Engineer: The target is the ribonuclease VapC from an Acidobacteriota bacterium: MPHSTTEAAGVRYIESSALVAALLESDSDALKSLRTRGWKVTSALTIAETARAILRARATARLAADDERAAVRALRRFELRCYVVDVTDAVLARVRRPFPVEPIRTLDAVHLATTELLGEPPSLVVMVTRDTRVRENAEALGYAVE

The starting design is a 72-residue minibinder: QGFFTENAEDVNLLEEVEEEVNAIPGLSNEEKLRLFEERASRVVPPGQPFEYRGDIDPDTGELFLRVRPKER

Structure prediction before any mutation:
């Protein structure tokens, strides 16, 4: 049997709401989840969504200029550290079919589809998310959620 | 088992090396990169189906691991 003290990290899919929480909302638990060992994977959509959230926060005066610069640098560091998966035709084809808990938004479905198409055993997948709809579907699909 | 799960132990070992190097005070950026490469090569043999490297955050000086599957 494998030793129980070996932390063989599984796949950790970082969904946009968790990244936004970590970078813009002082969510220390989300930040800790981003630093937890394991192969970090996300969608190219996550990078775009988070960049748009930073732009919106600046445009609505929720961020000072120095805080915006810090958030942009942190997003760049995350993008470099994480394996970023393209939004492929296969992902979009999967998005067209229902998930266990409907309705969800198209962007939520992209994250779930991207995770599912990694082809990993669900018990070895963690989805990191703050979105209730993504959480409910991740749990129904057999993923752990943080 | 899938690709990411099959290689997860190696990535965890590389993350341990990353943490160890960052815990050493007083290293220059060049020394961090050299030490990371030296220690990483001892825990992950060549020929893996993934690529990795260490890099330096230009704002903080922190070493960080970059890893991705090799393209087919």
């Amino acid at each position: 049997m494998p030793h129980s003290t070996t932390e063989a990290a599984g796949v950790r899919y970082i969904e946009s709401s968790a990244l936004v929480a970590a970078l813009l909302e002082s969510d220390s638990d989300a930040l800790k989840s981003l630093r937890t060992r394991g192969w970090k994977v996300t969608s190219a959509l996550t990078i775009a969504e988070t960049a748009r959230a930073i732009l919106r926060a600046r445009a609505t005066a929720r961020l000072a200029a120095d805080d915006e610069r810090a958030a942009v640098r942190a997003l760049r560091r995350f993008e470099l550290r994480c394996y970023v998966v393209d939004v492929t035709d296969a992902v979009l084809a999967r998005v067209r079919r229902p998930f266990p808990v409907e309705p969800i938004r198209t962007l939520d479905a992209v994250h779930l589809a991207t995770t599912e198409l990694l082809g990993e055993p669900p018990s070895l997948v963690v989805m990191v998310t703050r979105d209730t709809r993504v959480r409910e579907n991740a749990e129904a699909l057999g993923y752990a959620v943080e | 088992q899938g690709f990411f799960t099959e290689n997860a132990e190696d990535v965890n070992l590389l993350e341990e090396v990353e943490e160890e190097v960052n815990a050493i005070p007083g290293l220059s950026n060049e020394e961090k990169l050299r030490l990371f490469e030296e220690r990483a090569s001892r825990v992950v043999p060549p020929g893996q189906p993934f690529e990795y490297r260490g890099d330096i955050d230009p704002d903080t000086g922190e070493l960080f691991l970059r890893v991705r599957p090799k393209e087919r």

How does it sit?

Analyst: Its first helix lies along the target's Arg37 to Trp39 loop, with binder Phe4 in a largely hydrophobic pocket. Its strands cover target Trp39, Leu80 and Tyr83, and acidic side chains meet the target's arginines. All structures and binding effects here, however plausible, are computed rather than measured.

Engineer: Starting from there, what about isoleucine in place of Pro69, which rests on target Trp39 and Tyr83?

Analyst: The predicted effect is strongly negative, and no reliable pose emerges. Proline's compact ring probably suits those aromatics while holding the backbone in shape.

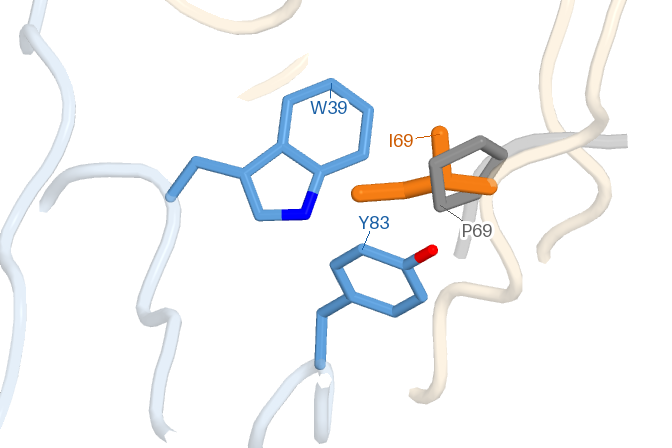
Isoleucine in place of Pro69 by target Trp39 and Tyr83, with the old side chain gray, the new orange and target residues blue. Dashes in these pictures mark polar contacts in a single prediction; the text counts only contacts that most of the models share.

Engineer: And tyrosine in place of Phe64, which contacts target Leu80 and Arg81, with phenylalanine in place of Pro69?

Analyst: This is predicted to weaken binding greatly, again without a dependable pose. Losing the proline could suffice, so the tyrosine cannot be judged.

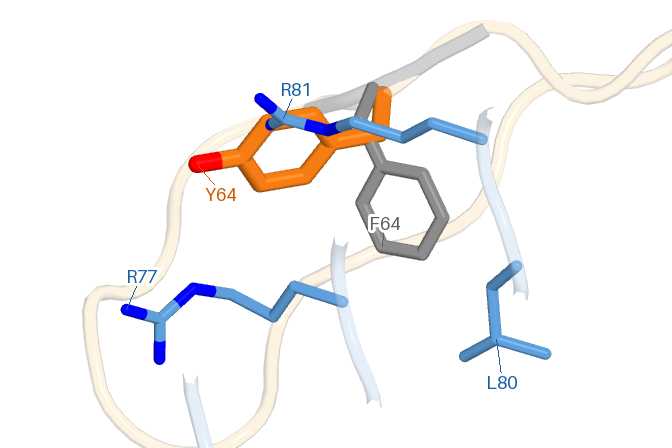
Tyrosine in place of Phe64, near target Arg77, Leu80 and Arg81.

Engineer: What about phenylalanine in place of Asn12, which only grazes target Arg37?

Analyst: The predicted effect is positive, and this becomes the working design. The ring lies against target Ala8, Arg37 and Gly38, probably covering nonpolar surface that asparagine left open.

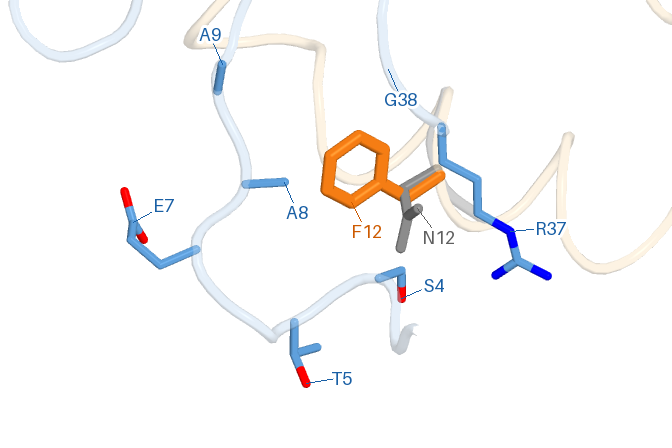
Phenylalanine in place of Asn12, beside target Ala8, Arg37 and Gly38.

Engineer: Take leucine in place of Glu16 and alanine in place of Arg68. Glu16 pairs with target Arg37; Arg68 touches target Tyr83 and hydrogen-bonds to the backbone of Glu79, Leu80 and Cys82.

Analyst: The pair is predicted to weaken binding. Leucine touches Arg37 without a salt bridge, and alanine loses the hydrogen bonds. Either loss could matter.

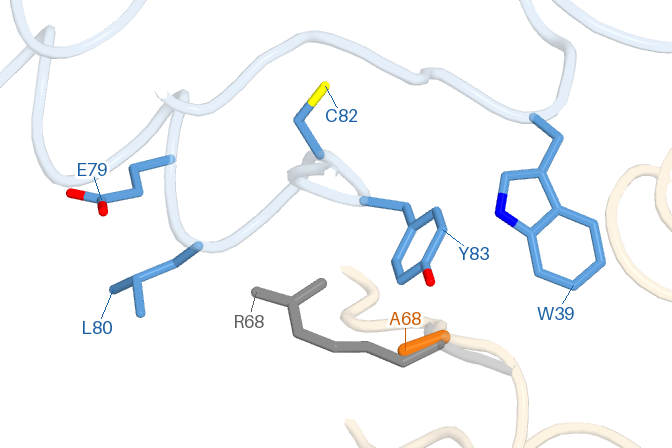
Alanine in place of Arg68, near target Glu79, Leu80, Cys82 and Tyr83.

Engineer: How about serine in place of Thr5, which hydrogen-bonds to target Glu120 and touches Leu124, with leucine in place of the new Phe12?

Analyst: They are predicted to strengthen binding, and both enter the working design. Serine keeps threonine's contacts, leucine retains only Arg37, and binder Gln1 reaches target Leu124. The contacts don't readily explain the gain.

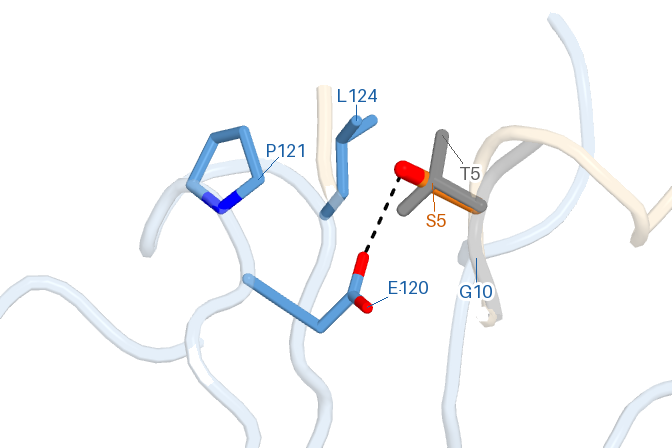
Serine in place of Thr5, near target Glu120 and Leu124.

Engineer: And asparagine in place of Phe3, which leans on target Trp39 and bonds through its backbone to Glu120?

Analyst: The predicted effect is strongly negative. The backbone bond survives but the Trp39 contact goes, suggesting that nonpolar packing there matters.

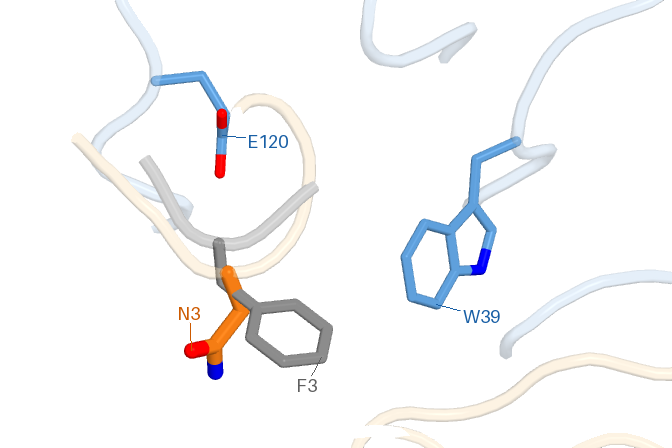
Asparagine in place of Phe3, with target Trp39 and Glu120.

Engineer: Consider tryptophan in place of Gly2, which skims target Gly119 to Pro121, and tyrosine in place of Phe4, whose pocket is target Val11, Trp39, Val41, Tyr83, Leu118 and Glu120.

Analyst: Binding is predicted to weaken sharply. The pose shifts, tryptophan takes over from binder Phe3 on Trp39, and tyrosine loses much of the pocket. The added bulk may displace the helix.

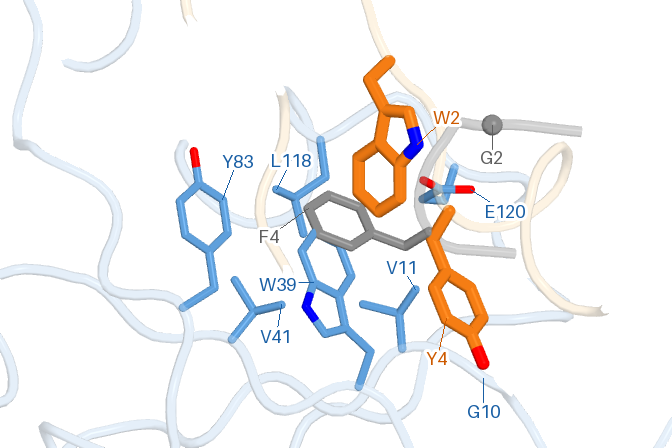
Tryptophan in place of Gly2 and tyrosine in place of Phe4, around target Trp39, Tyr83 and Glu120.

Engineer: What about tyrosine in place of Phe3, on target Trp39, with methionine in place of Arg68, on target Tyr83?

Analyst: The predicted effect is negative and large. Both packing contacts disappear. Even an added hydroxyl may be unwelcome at position 3, though methionine could share the blame.

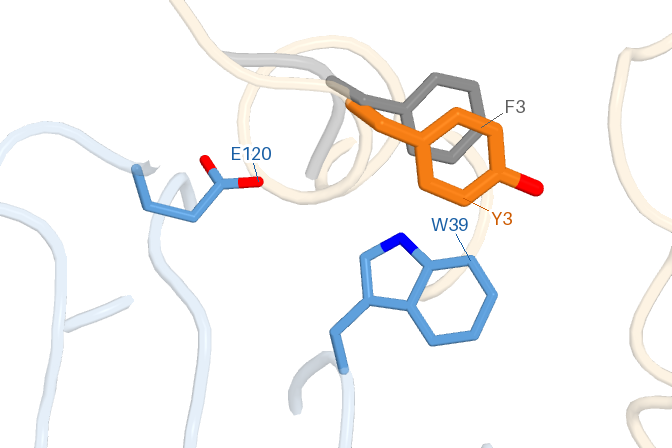
Tyrosine in place of Phe3, with target Trp39 and Glu120.

Engineer: And serine in place of binder Ala8, which brushes target Gly10, with glutamate in place of Pro69, on the target's aromatic pair?

Analyst: This is predicted to weaken binding severely, leaving no trustworthy pose. Charge probably suits those rings poorly, but the common thread with the isoleucine and phenylalanine designs is losing proline.

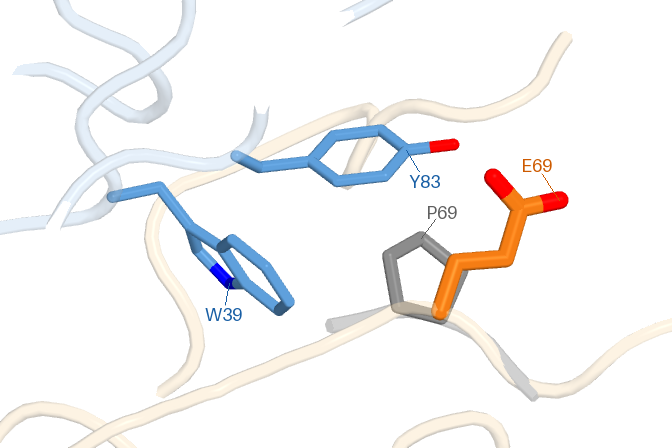
Glutamate in place of Pro69, by target Trp39 and Tyr83.

Engineer: Take proline in place of binder Val11, which touches target Trp39, and isoleucine in place of Glu15, which contacts target Arg37, hydrogen-bonds to Gly38's backbone and pairs with Lys40.

Analyst: The predicted effect is strongly negative, and the pose is uncertain. Proline may disrupt the helix, and isoleucine's side chain cannot hydrogen-bond.

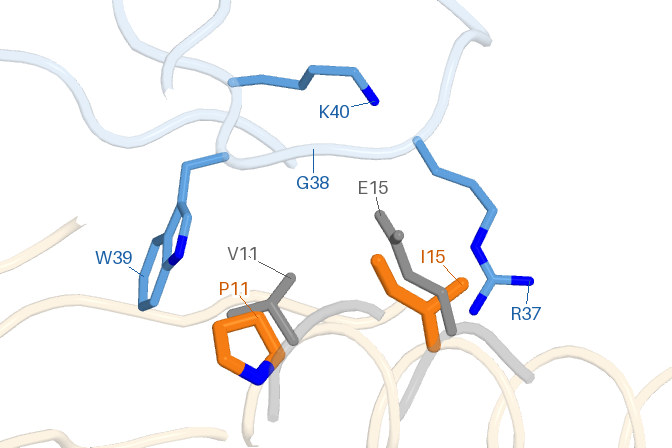
Proline in place of Val11 and isoleucine in place of Glu15, along target Arg37 to Lys40.

Engineer: What about valine in place of Leu65, which hardly reaches target Arg81?

Analyst: The predicted effect is neutral, so the working design stays. Valine makes no lasting target contact, consistent with a peripheral position.

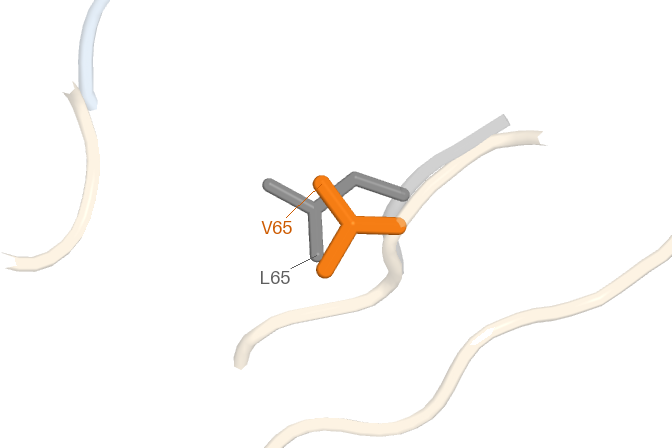
Valine in place of Leu65, with no target residue close enough to draw.

Engineer: And tyrosine in place of Phe4 in the pocket, now with threonine in place of Glu19, which forms a salt bridge with target Arg37?

Analyst: Predicted binding is about unchanged, and neither is kept. Tyrosine preserves the pocket contacts, while threonine hydrogen-bonds to Arg37. Both appear to be adequate substitutes.

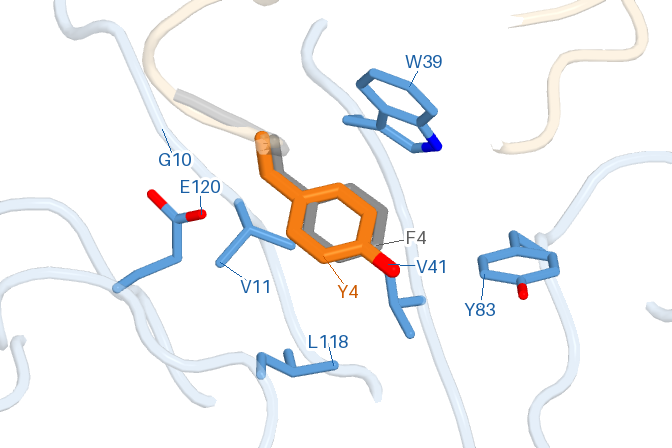
Tyrosine in place of Phe4, among target Val11, Trp39, Val41, Tyr83 and Leu118.

Engineer: How about isoleucine in place of that same Phe4, with phenylalanine in place of Leu65, at the fringe of target Arg81?

Analyst: These are predicted to weaken binding greatly. Isoleucine misses target Val41 and Leu118, while phenylalanine still only grazes Arg81. An underfilled pocket is plausible, though neither replacement is isolated.

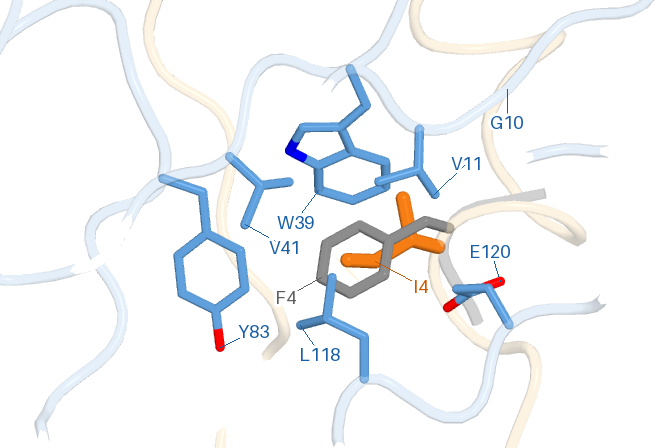
Isoleucine in place of Phe4, among target Trp39, Val41, Tyr83 and Leu118.

Engineer: And methionine in place of Glu19, the partner of target Arg37?

Analyst: The predicted effect is neutral, and Glu19 stays. Methionine scarcely meets Arg37, but binder Glu15 picks up a salt bridge to it, perhaps compensating.

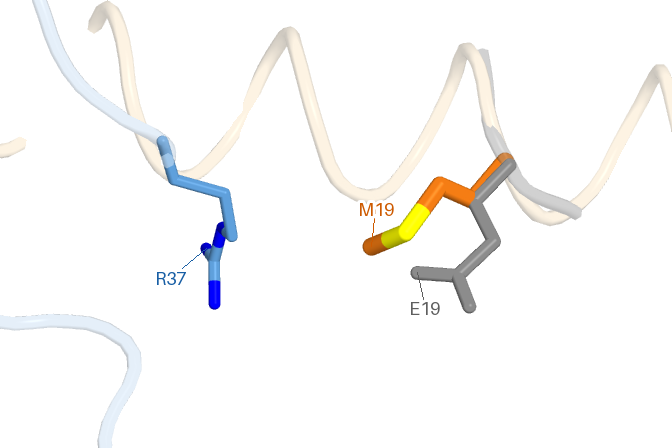
Methionine in place of Glu19, beside target Arg37.

Engineer: What does tyrosine in place of Phe4 do in the pocket by itself?

Analyst: It leaves predicted binding essentially level and is not adopted. The pocket contacts all persist, so the earlier shift probably owed more to tryptophan at position 2.

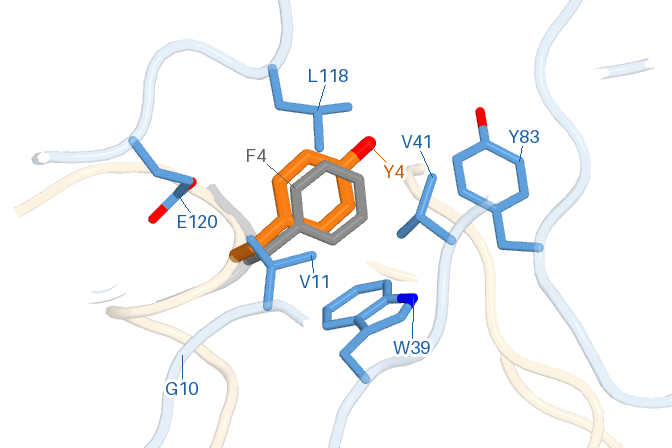
Tyrosine in place of Phe4, with target Trp39, Tyr83, Leu118 and Glu120.

Engineer: Consider tyrosine in place of Leu65 and phenylalanine in place of Arg66, which lightly touch target Arg81 and Leu80 respectively.

Analyst: The predicted effect is heavily negative. Phenylalanine settles on Arg81 and tyrosine skims target Trp39, but the pose moves, and binder Phe4 and Ser5 lose target Leu118 and Leu124. Bulk on this strand may pull the helix out of position.

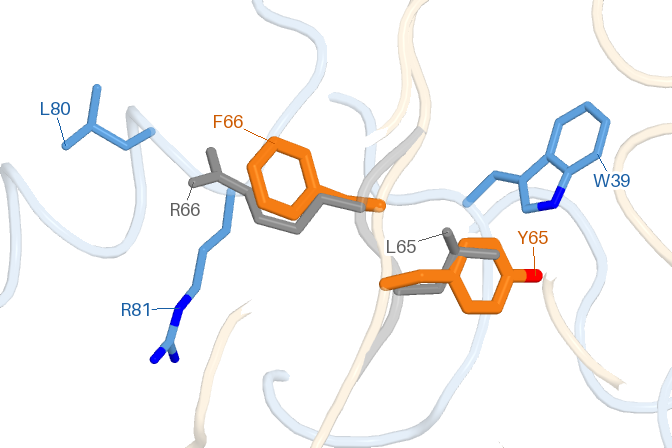
Tyrosine in place of Leu65 and phenylalanine in place of Arg66, near target Trp39, Leu80 and Arg81.

Engineer: What about arginine in place of Glu15, on the target's Arg37 to Lys40 stretch, with lysine in place of Arg68, on target Tyr83?

Analyst: Binding is predicted to weaken by a wide margin. Lysine retains Tyr83, but arginine keeps only the bond to target Gly38, and binder Phe4 loses target Leu118. Repulsion from Arg37 and Lys40 may contribute.

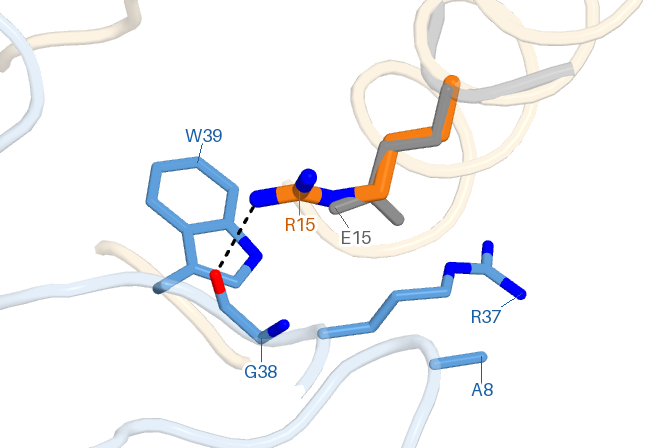
Arginine in place of Glu15, near target Arg37, Gly38 and Trp39.

Engineer: And asparagine in place of that same Glu15, with glutamate in place of Arg42, which sits on the second helix without steady target contact?

Analyst: The pair is predicted to strengthen binding and joins the working design. Asparagine keeps target Arg37 and Gly38 but gives up Lys40. Binder Phe4 gains a backbone bond to target Trp39, and binder Glu62 pairs with target Arg35. Glu42 makes no steady contact, though its charge might suit this arginine-rich face. Neither can be credited alone.

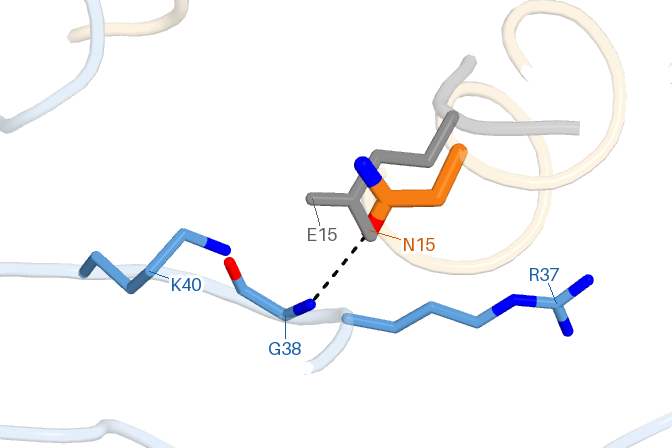
Asparagine in place of Glu15, with target Arg37, Gly38 and Lys40.

Engineer: How about asparagine in place of Gln1, which brushes target Pro121 and Leu124, with valine in place of Leu12, on target Arg37?

Analyst: The predicted effect is strongly negative. Asparagine remains peripheral, valine hardly reaches Arg37, and the newly gained Trp39 and Arg35 interactions vanish. Valine may be too short and less suited to a helix, though the asparagine could contribute.

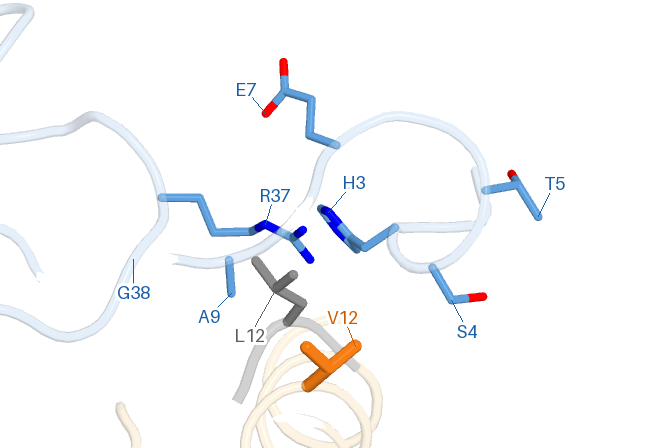
Valine in place of Leu12, near target Ser4, Arg37 and Gly38.

Engineer: Which design is best overall?

Analyst: The one carrying Ser5, Leu12, Asn15 and Glu42. It is predicted to bind far more strongly than the start, with a confidently modelled interface.

Its sequence is: QGFFSENAEDVLLLNEVEEEVNAIPGLSNEEKLRLFEERASEVVPPGQPFEYRGDIDPDTGELFLRVRPKER

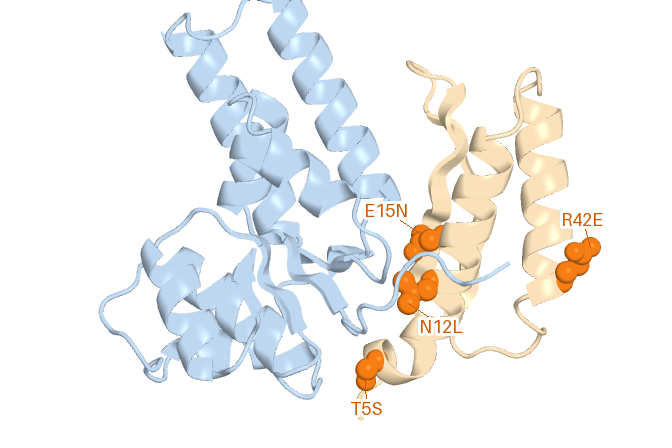
The final complex, target pale blue and binder pale orange, with side chains that differ from the start as orange spheres.

Engineer: So what does this target want from a binder?

Analyst: The predictions favor a nonpolar core around target Trp39 and Tyr83: phenylalanine at binder position 3, phenylalanine or tyrosine at 4, and proline at 69, supported by Val11, Phe50 and Val67. Binder Phe64 and Arg68 extend it over target Leu80 and Tyr83.

Along the helix, they favor a small hydroxyl side chain at 5 for target Glu120, a sizeable hydrophobic one at 12 for target Arg37, and an uncharged or acidic hydrogen-bonding one at 15 for target Gly38. Binder Asp57, Asp59 and Glu62 complement the target's arginines, while position 19 is tolerant.

They argue against replacing Pro69 or putting a polar side chain at 3. Less certainly, since these came in pairs, they disfavor bulk at 2, 65 and 66, proline at 11, smaller branched side chains at 4 and 12, and positive charge at 15.